# Fitting a minibinder to an Endozoicomonas DUF1579 family protein

The binder covers a surface made mostly of β-strands on its target, a DUF1579 family protein from Endozoicomonas. Nonpolar side chains mix there with serines, tyrosines and charged residues, bordered by loops. The 65-residue minibinder meets this surface mainly through two helices.

Target sequence: MLWQNVLRTFVGEFRVQSHIYRDNEKCTFPGVQTGALVNNGRGVMAQYIANSAEAEPVRMQGMLTYNSSKSRFECAWAGSNVEGIVYYHGQLENEKLVLSQATSDSDRRVMTTEFLDDDHFNVLLNPGMTFPDYQSVSEFSRL

Starting binder: MSADLEGMTADQLIDYGFRLLREAKRLREENGPDDEEAKRLERIARQAAQQAQFYLMLGDDARDR

Predicted structure:
Amino acid sequence: MLWQNVLRTFVGEFRVQSHIYRDNEKCTFPGVQTGALVNNGRGVMAQYIANSAEAEPVRMQGMLTYNSSKSRFECAWAGSNVEGIVYYHGQLENEKLVLSQATSDSDRRVMTTEFLDDDHFNVLLNPGMTFPDYQSVSEFSRL
Amino acid sequence: MSADLEGMTADQLIDYGFRLLREAKRLREENGPDDEEAKRLERIARQAAQQAQFYLMLGDDARDR
């Protein structure tokens, strides 16, 4: 899969359904994500918005790029209710986009994107040893 | 973010959210599927889960100041 095709998959507007699992329990919440090509098609700028009728929307912004000199994907995320920016980088592995947190710590978060078709993908977040009992899955459907 | 959720870690948020979901289930079983308090608890649980997802993705130290 060409890296340009990977970036274009994230372009558009998506309904997102997110699930957080612990043991046999699941909590599900909705969101919307938009993505647009930037940097002459070498990157995607994304905004994720979780909607709530009784609270301020929770917003995250991210950028996903392909670094040709290092032959890897690079990603950064920030959010409205948190401080700082988190960086991820990685590769396609078995046709999945595997992004690992860019940190010196051995306890890394990993985001894995499974591409189902041009209009559907899932993002699995493995949050490292800090939260060993949790898993998060977000299901994206192009609008 | 609700004042009830302020200061919680991701682990506390998820634990709180699941406790609220279990209580909502009990209320629906006792009072019927349209119980208004159950709906309120479920809404709070979703808010807790949304905030916890941020911490799971960005790191729990993004909460500390």
């Amino acid at each position: 899969m060409l890296w340009q095709n990977v970036l274009r998959t994230f372009v558009g507007e998506f309904r997102v359904q997110s699930h957080i699992y612990r043991d046999n329990e699941k909590c599900t919440f909705p969101g919307v994500q938009t993505g647009a090509l930037v940097n002459n098609g070498r990157g995607v700028m994304a905004q994720y918005i979780a909607n709530s009728a009784e609270a301020e929307p929770v917003r995250m912004q991210g950028m996903l790029t392909y670094n040709s000199s290092k032959s890897r994907f690079e990603c950064a995320w920030a959010g409205s209710n948190v401080e700082g920016i988190v960086y991820y980088h990685g590769q396609l592995e078995n046709e999945k986009l595997v992004l690992s947190q860019a940190t010196s710590d051995s306890d890394r978060r990993v985001m894995t994107t499974e591409f189902l078709d041009d209009d559907h993908f899932n993002v699995l977040l493995n949050p490292g040893m800090t939260f060993p009992d949790y898993q998060s899955v977000s299901e994206f459907s192009r609008l | 973010m609700s004042a009830d959720l302020e200061g919680m870690t991701a682990d506390q948020l998820i634990d709180y959210g699941f406790r609220l979901l279990r209580e909502a289930k009990r209320l629906r079983e006792e009072n019927g599927p349209d119980d208004e308090e159950a709906k309120r608890l479920e809404r709070i649980a979703r808010q807790a889960a949304q905030q916890a997802q941020f911490y799971l993705m960005l790191g729990d130290d993004a909460r500390d100041r």

All structures and binding effects here are computed, and none has been measured. Each step mutates the current lead, the best design so far, which stays in place unless a replacement is stated.

## Step 1: A49→K/L56→V

Problem: In binder helix 2, A49 rests on target C27 and F29, and L56 on target P127 and F131. Which way, if any, does A49→K/L56→V move predicted binding?

Solution: Predicted binding deteriorates sharply, and no reliable bound arrangement emerges. Lysine may crowd a nonpolar spot, or valine may fall short of its partners; the effects cannot be separated.

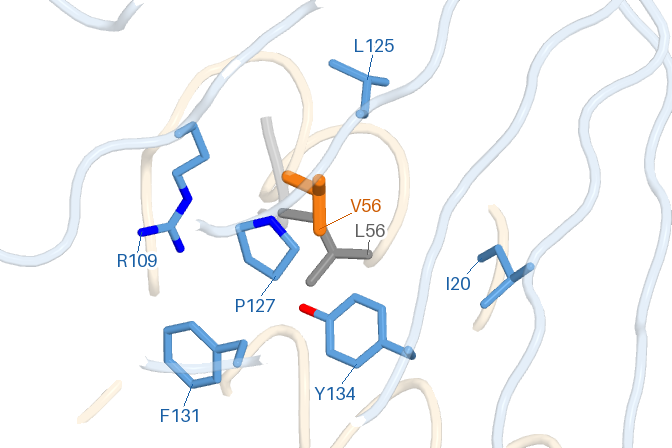
L56→V is shown with the old side chain in gray, the new in orange, and target residues, including P127 and F131, in blue. The close-ups each come from a single predicted structure, whose polar contacts are dashed; the text goes by what most predictions agree on, which may be fewer bonds.

## Step 2: Q51→A

Problem: Binder Q51, in helix 2, hydrogen-bonds to target loop residue N81. Is Q51→A predicted to bind better?

Solution: No, it is predicted to bind worse. Alanine makes no lasting contact, so losing the amide's hydrogen bond is a likely cause.

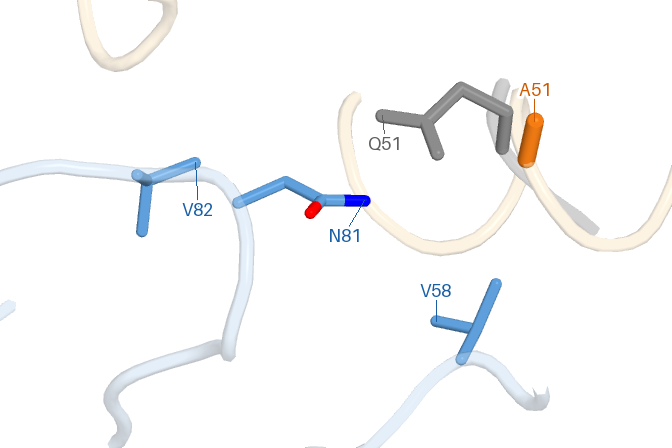
Q51→A beside target V58, N81 and V82.

## Step 3: M57→V

Problem: Late in helix 2, binder M57 touches target M60, W77 and M111, while its backbone hydrogen-bonds to target Y88. Would M57→V leave predicted binding unaffected?

Solution: Yes, essentially. Valine loses target M111 but keeps the other partners, which apparently suffice.

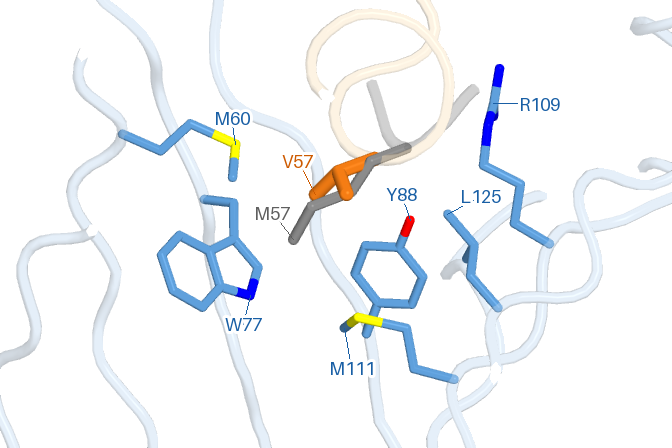
M57→V near target M60, W77, Y88 and M111.

## Step 4: Q50→I/F54→D

Problem: In helix 2, binder Q50 touches target F29 and A50, while binder F54 covers target V58, M60, N81 and V82. How does predicted binding respond to Q50→I/F54→D?

Solution: Modelled binding deteriorates. Isoleucine adds target V58. Aspartate loses target V82 and hydrogen-bonds to target N81, whose bond to binder Q51 disappears. A charge among nonpolar residues may be costly, though isoleucine could contribute.

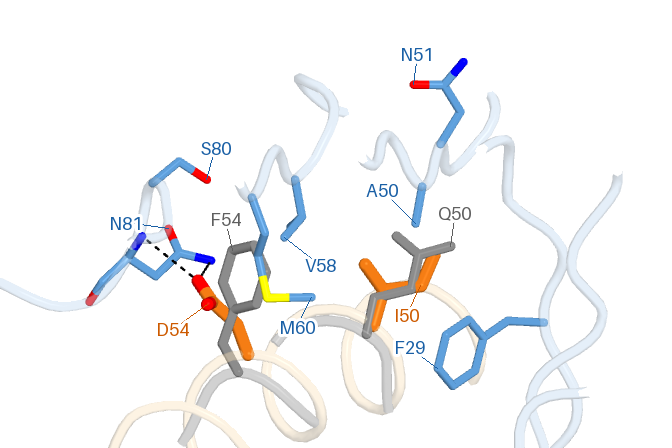
Q50→I/F54→D with target F29, V58, M60 and N81.

## Step 5: Q50→L/A62→M

Problem: Binder Q50 lies against target F29 and A50, and binder loop residue A62 against target V82. Is Q50→L/A62→M predicted to be the better binder?

Solution: No, it is predicted to be comparable. Leucine adds target N51 and V58, while methionine finds no stable partner. The changes may offset each other or simply matter little.

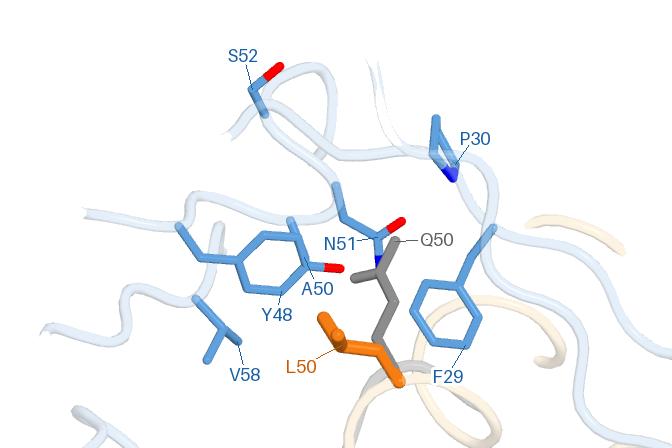
Q50→L among target F29, A50, N51 and V58.

## Step 6: L58→M

Problem: Binder L58 ends helix 2 against target M60, W77, V82 and V86. Is it true that L58→M leaves predicted binding unaffected?

Solution: Yes, the prediction hardly moves. Methionine keeps those partners and adds target A78, suggesting that this patch accepts either nonpolar side chain.

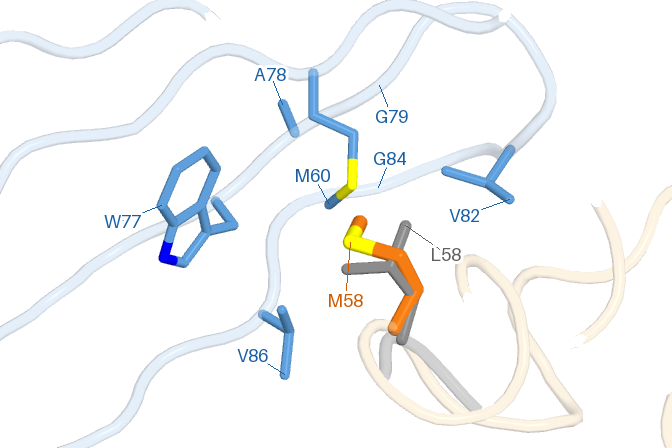
L58→M with target M60, W77, A78, V82 and V86.

## Step 7: L21→W/G59→W

Problem: Binder L21, in helix 1, touches target C27, and binder loop residue G59 grazes target R109. In which direction, if any, does L21→W/G59→W shift predicted binding?

Solution: Predicted binding falls steeply, and the binder cannot be placed with confidence. Either tryptophan may be too bulky, or the loop may need glycine's flexibility.

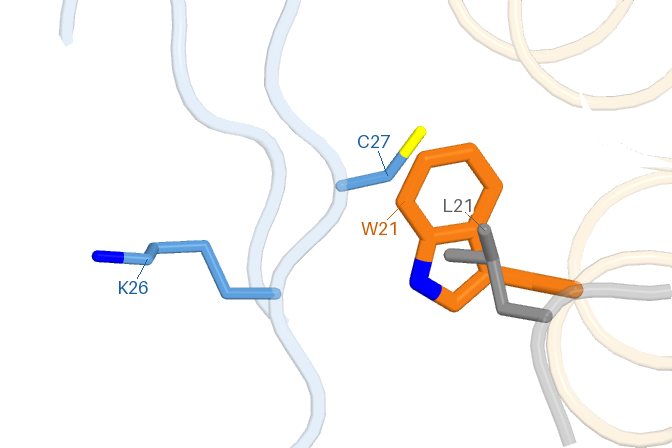
L21→W beside target K26 and C27.

## Step 8: F18→K

Problem: Binder F18, in helix 1, lies across target R22, E25, K26 and C27. Is F18→K expected to bind better?

Solution: No, it is predicted to be far worse, with no convincing complex. The broad ring probably supplies packing that lysine cannot replace, even with acidic target E25 nearby.

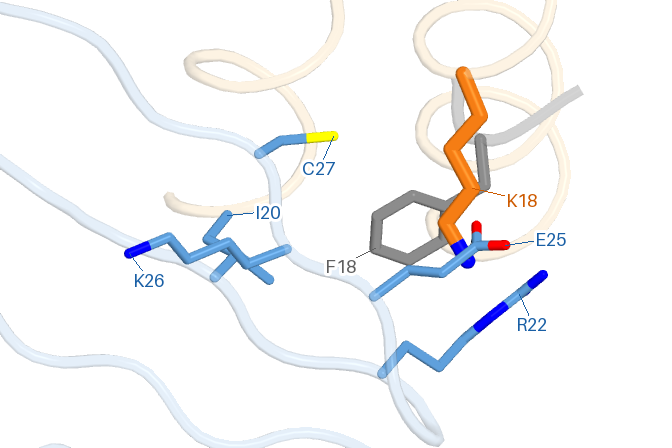
F18→K near target R22, E25, K26 and C27.

## Step 9: A10→V/M57→A

Problem: Binder A10, in helix 1, touches target F131, and binder M57 meets target M60, W77 and M111. Would A10→V/M57→A leave predicted binding unchanged?

Solution: Yes, nearly so. Valine adds target Y134. Alanine gives up methionine's packing, but its backbone hydrogen-bonds to target Y88 and R109. The backbone may matter most here, although valine could be compensating.

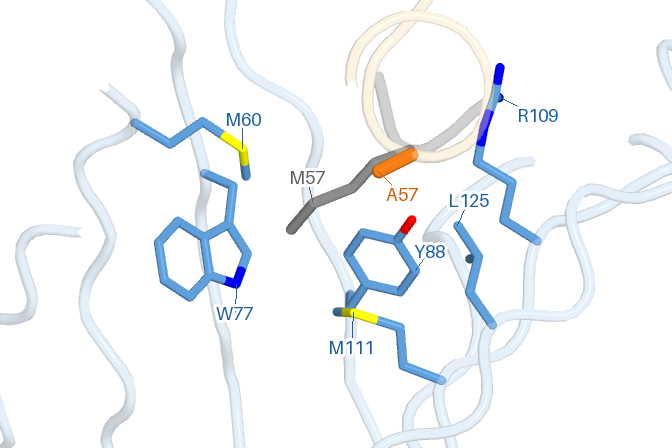
M57→A with target M60, W77, Y88 and R109.

## Step 10: Q50→A

Problem: Binder Q50 sits against target F29 and A50. What direction of change, if any, is predicted for Q50→A?

Solution: Predicted binding improves greatly, and Q50→A enters the current lead. Alanine touches target F29 and V58, while binder F54 gains target A78 and binder L56 gains target Y134. A small side chain plausibly lets helix 2 seat better on the strands.

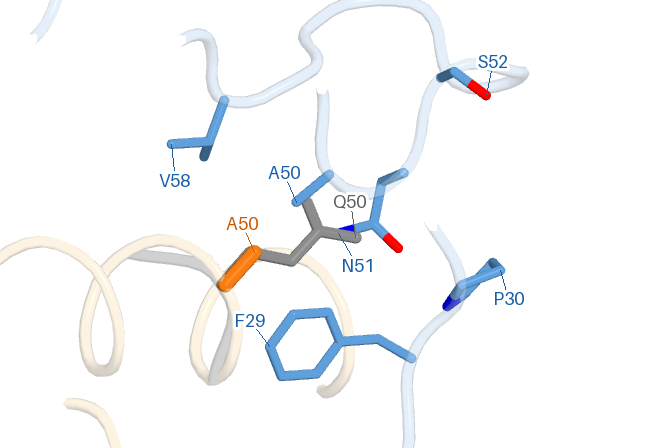
Q50→A beside target F29, A50 and V58.

## Step 11: D15→Y/A52→L

Problem: Binder D15, in helix 1, forms a salt bridge with target R22, and binder A52, in helix 2, just brushes target I20. Is D15→Y/A52→L predicted to bind better?

Solution: No, it is predicted to be much worse. Leucine reaches target I20 and Y134, but the salt bridge goes, as do hydrogen bonds from binder Q53 to target Y48 and S138. Lost charge pairing, wedging by leucine, or both may be responsible.

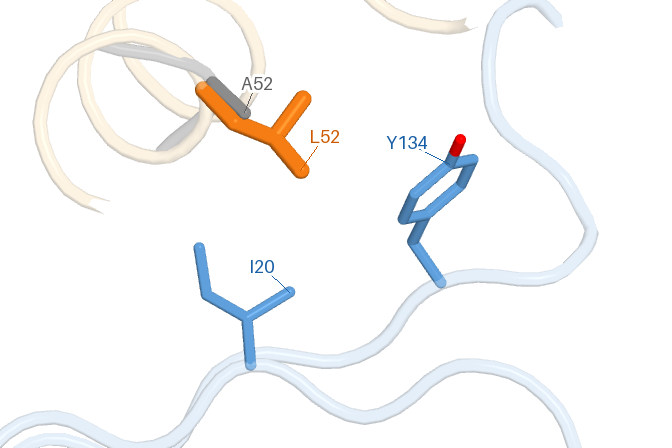
A52→L next to target I20 and Y134.

## Step 12: R46→Q/A50→T

Problem: In helix 2, binder R46 touches target F29, pairs with target E54 and makes a backbone hydrogen bond with target N51. Binder A50 meets target F29 and V58. Would R46→Q/A50→T leave predicted binding unaffected?

Solution: No, computed binding drops heavily. Glutamine keeps only target F29, threonine adds target A50, and binder Q53 again loses target Y48 and S138. Both the missing salt bridge and threonine's branching could contribute.

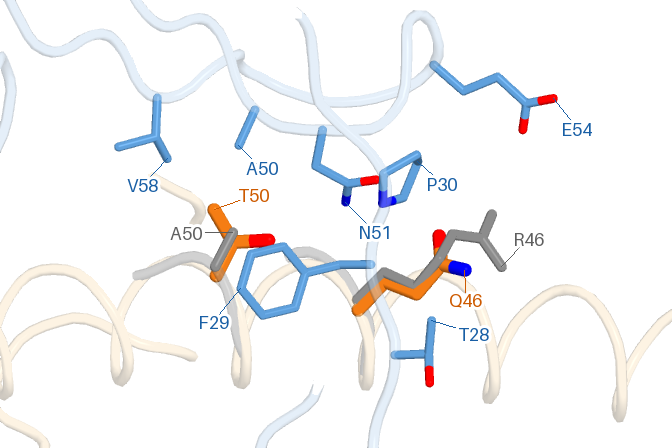
R46→Q/A50→T with target F29, N51, E54 and V58.

## Step 13: Q53→I

Problem: Binder Q53, in helix 2, touches target F29 and hydrogen-bonds to target Y48, S136 and S138. Which way, if any, does Q53→I move predicted binding?

Solution: Predicted binding deteriorates. Isoleucine fits against target I20, F29 and S136, but this packing apparently cannot replace the amide's bonds to the target's hydroxyls.

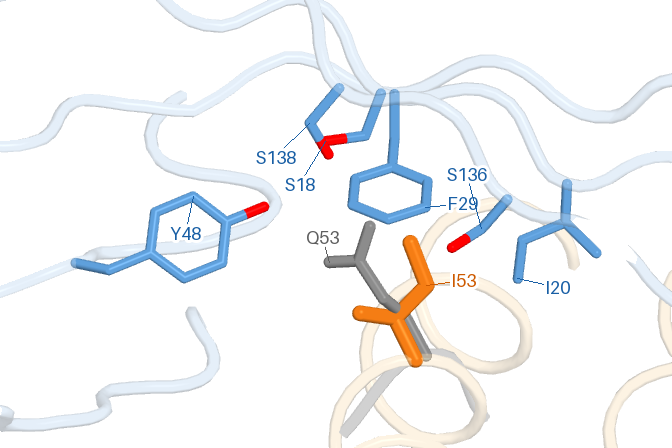
Q53→I among target F29, Y48, S136 and S138.

## Step 14: A52→P/F54→R

Problem: Binder A52 skims target I20, and binder F54 contacts target M60, A78, G79 and V82. Is A52→P/F54→R predicted to be the better binder?

Solution: No, it is predicted to be far worse, without a dependable binding position. Proline may distort helix 2, and arginine brings charge to a nonpolar patch; either could suffice.

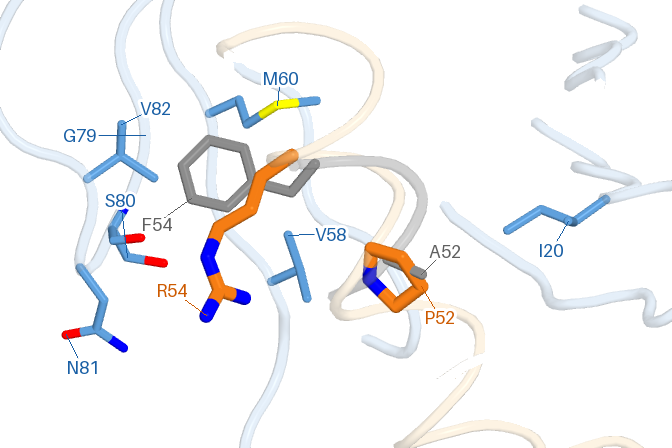
A52→P/F54→R near target I20, M60, G79 and V82.

## Step 15: A50→L/A62→E

Problem: Binder A50 touches target F29 and V58, while binder A62 now has no regular partner. Is it true that A50→L/A62→E leaves predicted binding unaffected?

Solution: No, expected binding drops sharply. Leucine adds target A50, glutamate scarcely reaches target E83, and binder Q53 loses its bond to target Y48. Leucine seemed acceptable in place of glutamine but probably forfeits alanine's close fit. Repulsion between the glutamates may also contribute.

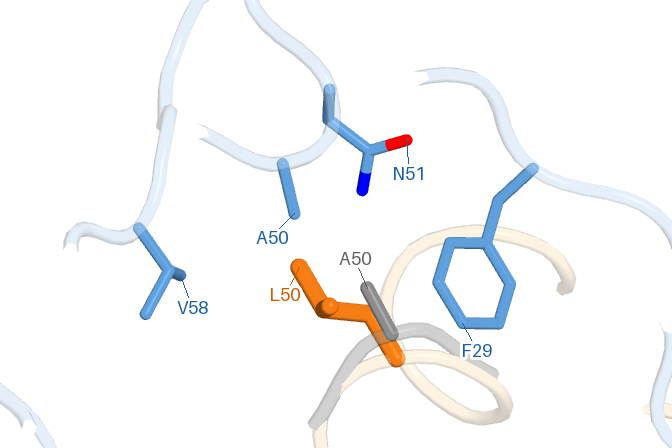
A50→L beside target F29, A50 and V58.

## Step 16: D60→E

Problem: Binder loop residue D60 lightly contacts target R109. How does predicted binding respond to D60→E?

Solution: No clear change is predicted. Glutamate holds no persistent contact, suggesting that neither acid contributes much here.

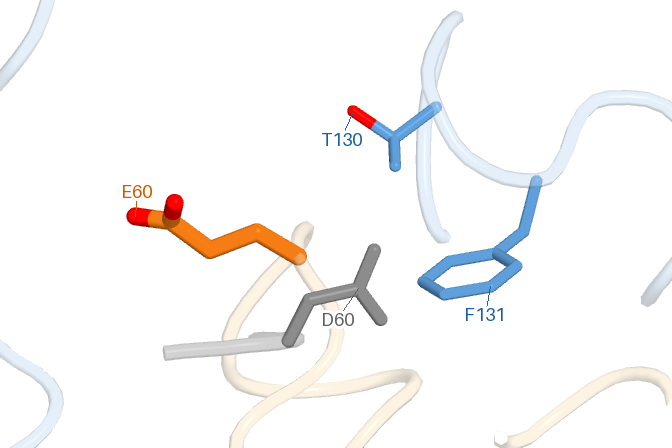
D60→E near target T130 and F131.

## Step 17: A50→M

Problem: Binder A50 nestles against target F29 and V58. Is A50→M predicted to bind better?

Solution: No, it is predicted to be much worse. Methionine adds target A50 and N51, yet hydrogen bonds vanish between binder R46 and target N51, and between binder Q53 and target Y48. This lone mutation supports the inference that bulk here disturbs the helix's seating.

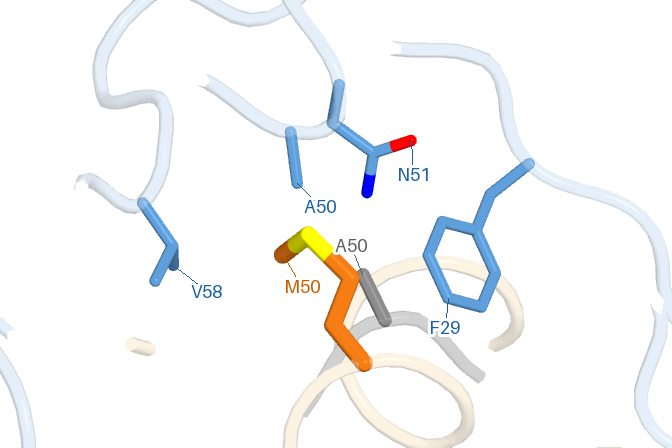
A50→M with target F29, A50, N51 and V58.

## Step 18: F54→M/L56→M

Problem: Binder F54 touches target M60, A78, G79 and V82, and binder L56 touches target P127, F131 and Y134. Would F54→M/L56→M leave predicted binding unaffected?

Solution: No, predicted binding rises, and both mutations join the current lead. Binder M54 meets target V58, M60, G79, S80 and V82. Binder M56 stretches across target L125, P127, Y134, Q135 and S136, with a backbone hydrogen bond to target R109. Binder Q53 gains a bond to target S18. Flexible methionines may follow the surface better, though neither can be credited alone.

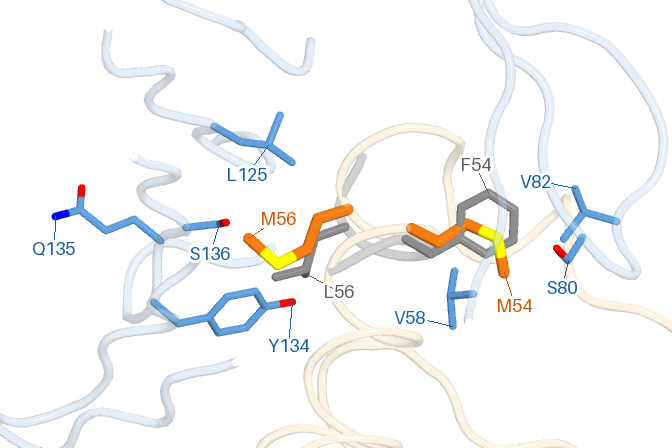
F54→M/L56→M among target V58, V82, L125 and Y134.

## Step 19: Q51→L/M57→I

Problem: Binder Q51 now only grazes target V58. Binder M57 touches target M60, W77 and L125 and bonds through its backbone to target Y88. Which way, if any, does Q51→L/M57→I shift predicted binding?

Solution: Predicted binding stays about level. Leucine settles on target V58, and isoleucine adds target M111 and a backbone bond to target R109. The contacts do not explain why no gain follows.

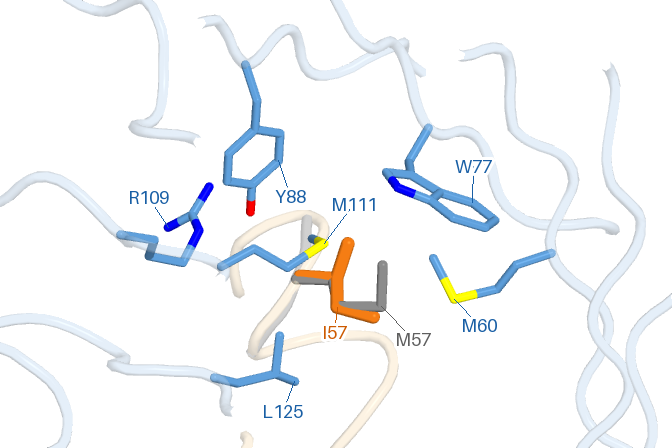
M57→I with target M60, W77, Y88, R109 and M111.

## The resulting design

The best design carries Q50→A/F54→M/L56→M. It is predicted to bind far better than the start, with a confidently modelled interface.

Final binder: MSADLEGMTADQLIDYGFRLLREAKRLREENGPDDEEAKRLERIARQAAAQAQMYMMLGDDARDR

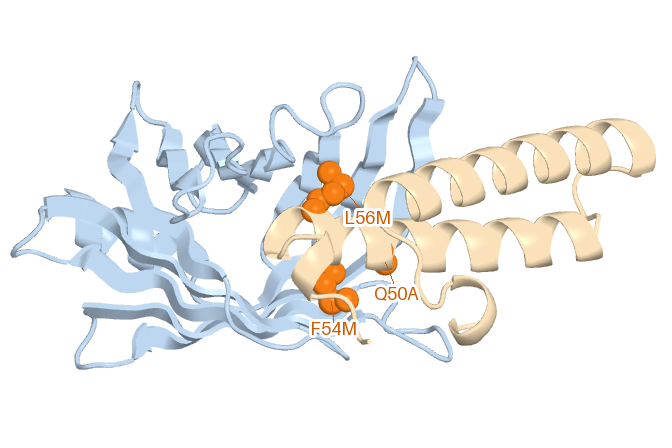
The final complex shows the target in pale blue, the binder in pale orange, and the side chains from Q50→A/F54→M/L56→M as orange spheres.

## What this target wants from a binder

In binder helix 2, the predictions favor small alanine at 50, against target F29 and V58, and glutamine at 53 to bond with the target's hydroxyls. They favor methionines at 54 and 56, tested together, and accept leucine or methionine at 58. Position 57 tolerates several nonpolar sizes, all keeping the backbone bond to target Y88. In helix 1, they favor aromatic F18 over lysine.

Paired mutations suggest, less firmly, keeping binder A49 small and preserving the salt bridges from binder D15 to target R22 and binder R46 to target E54.

The predictions discourage bulk at binder position 50 and loss of the amide at 53. Charge at 49 or 54, leucine or proline at 52, and tryptophan at 21 or 59 are also suspect, although each appears only alongside another mutation.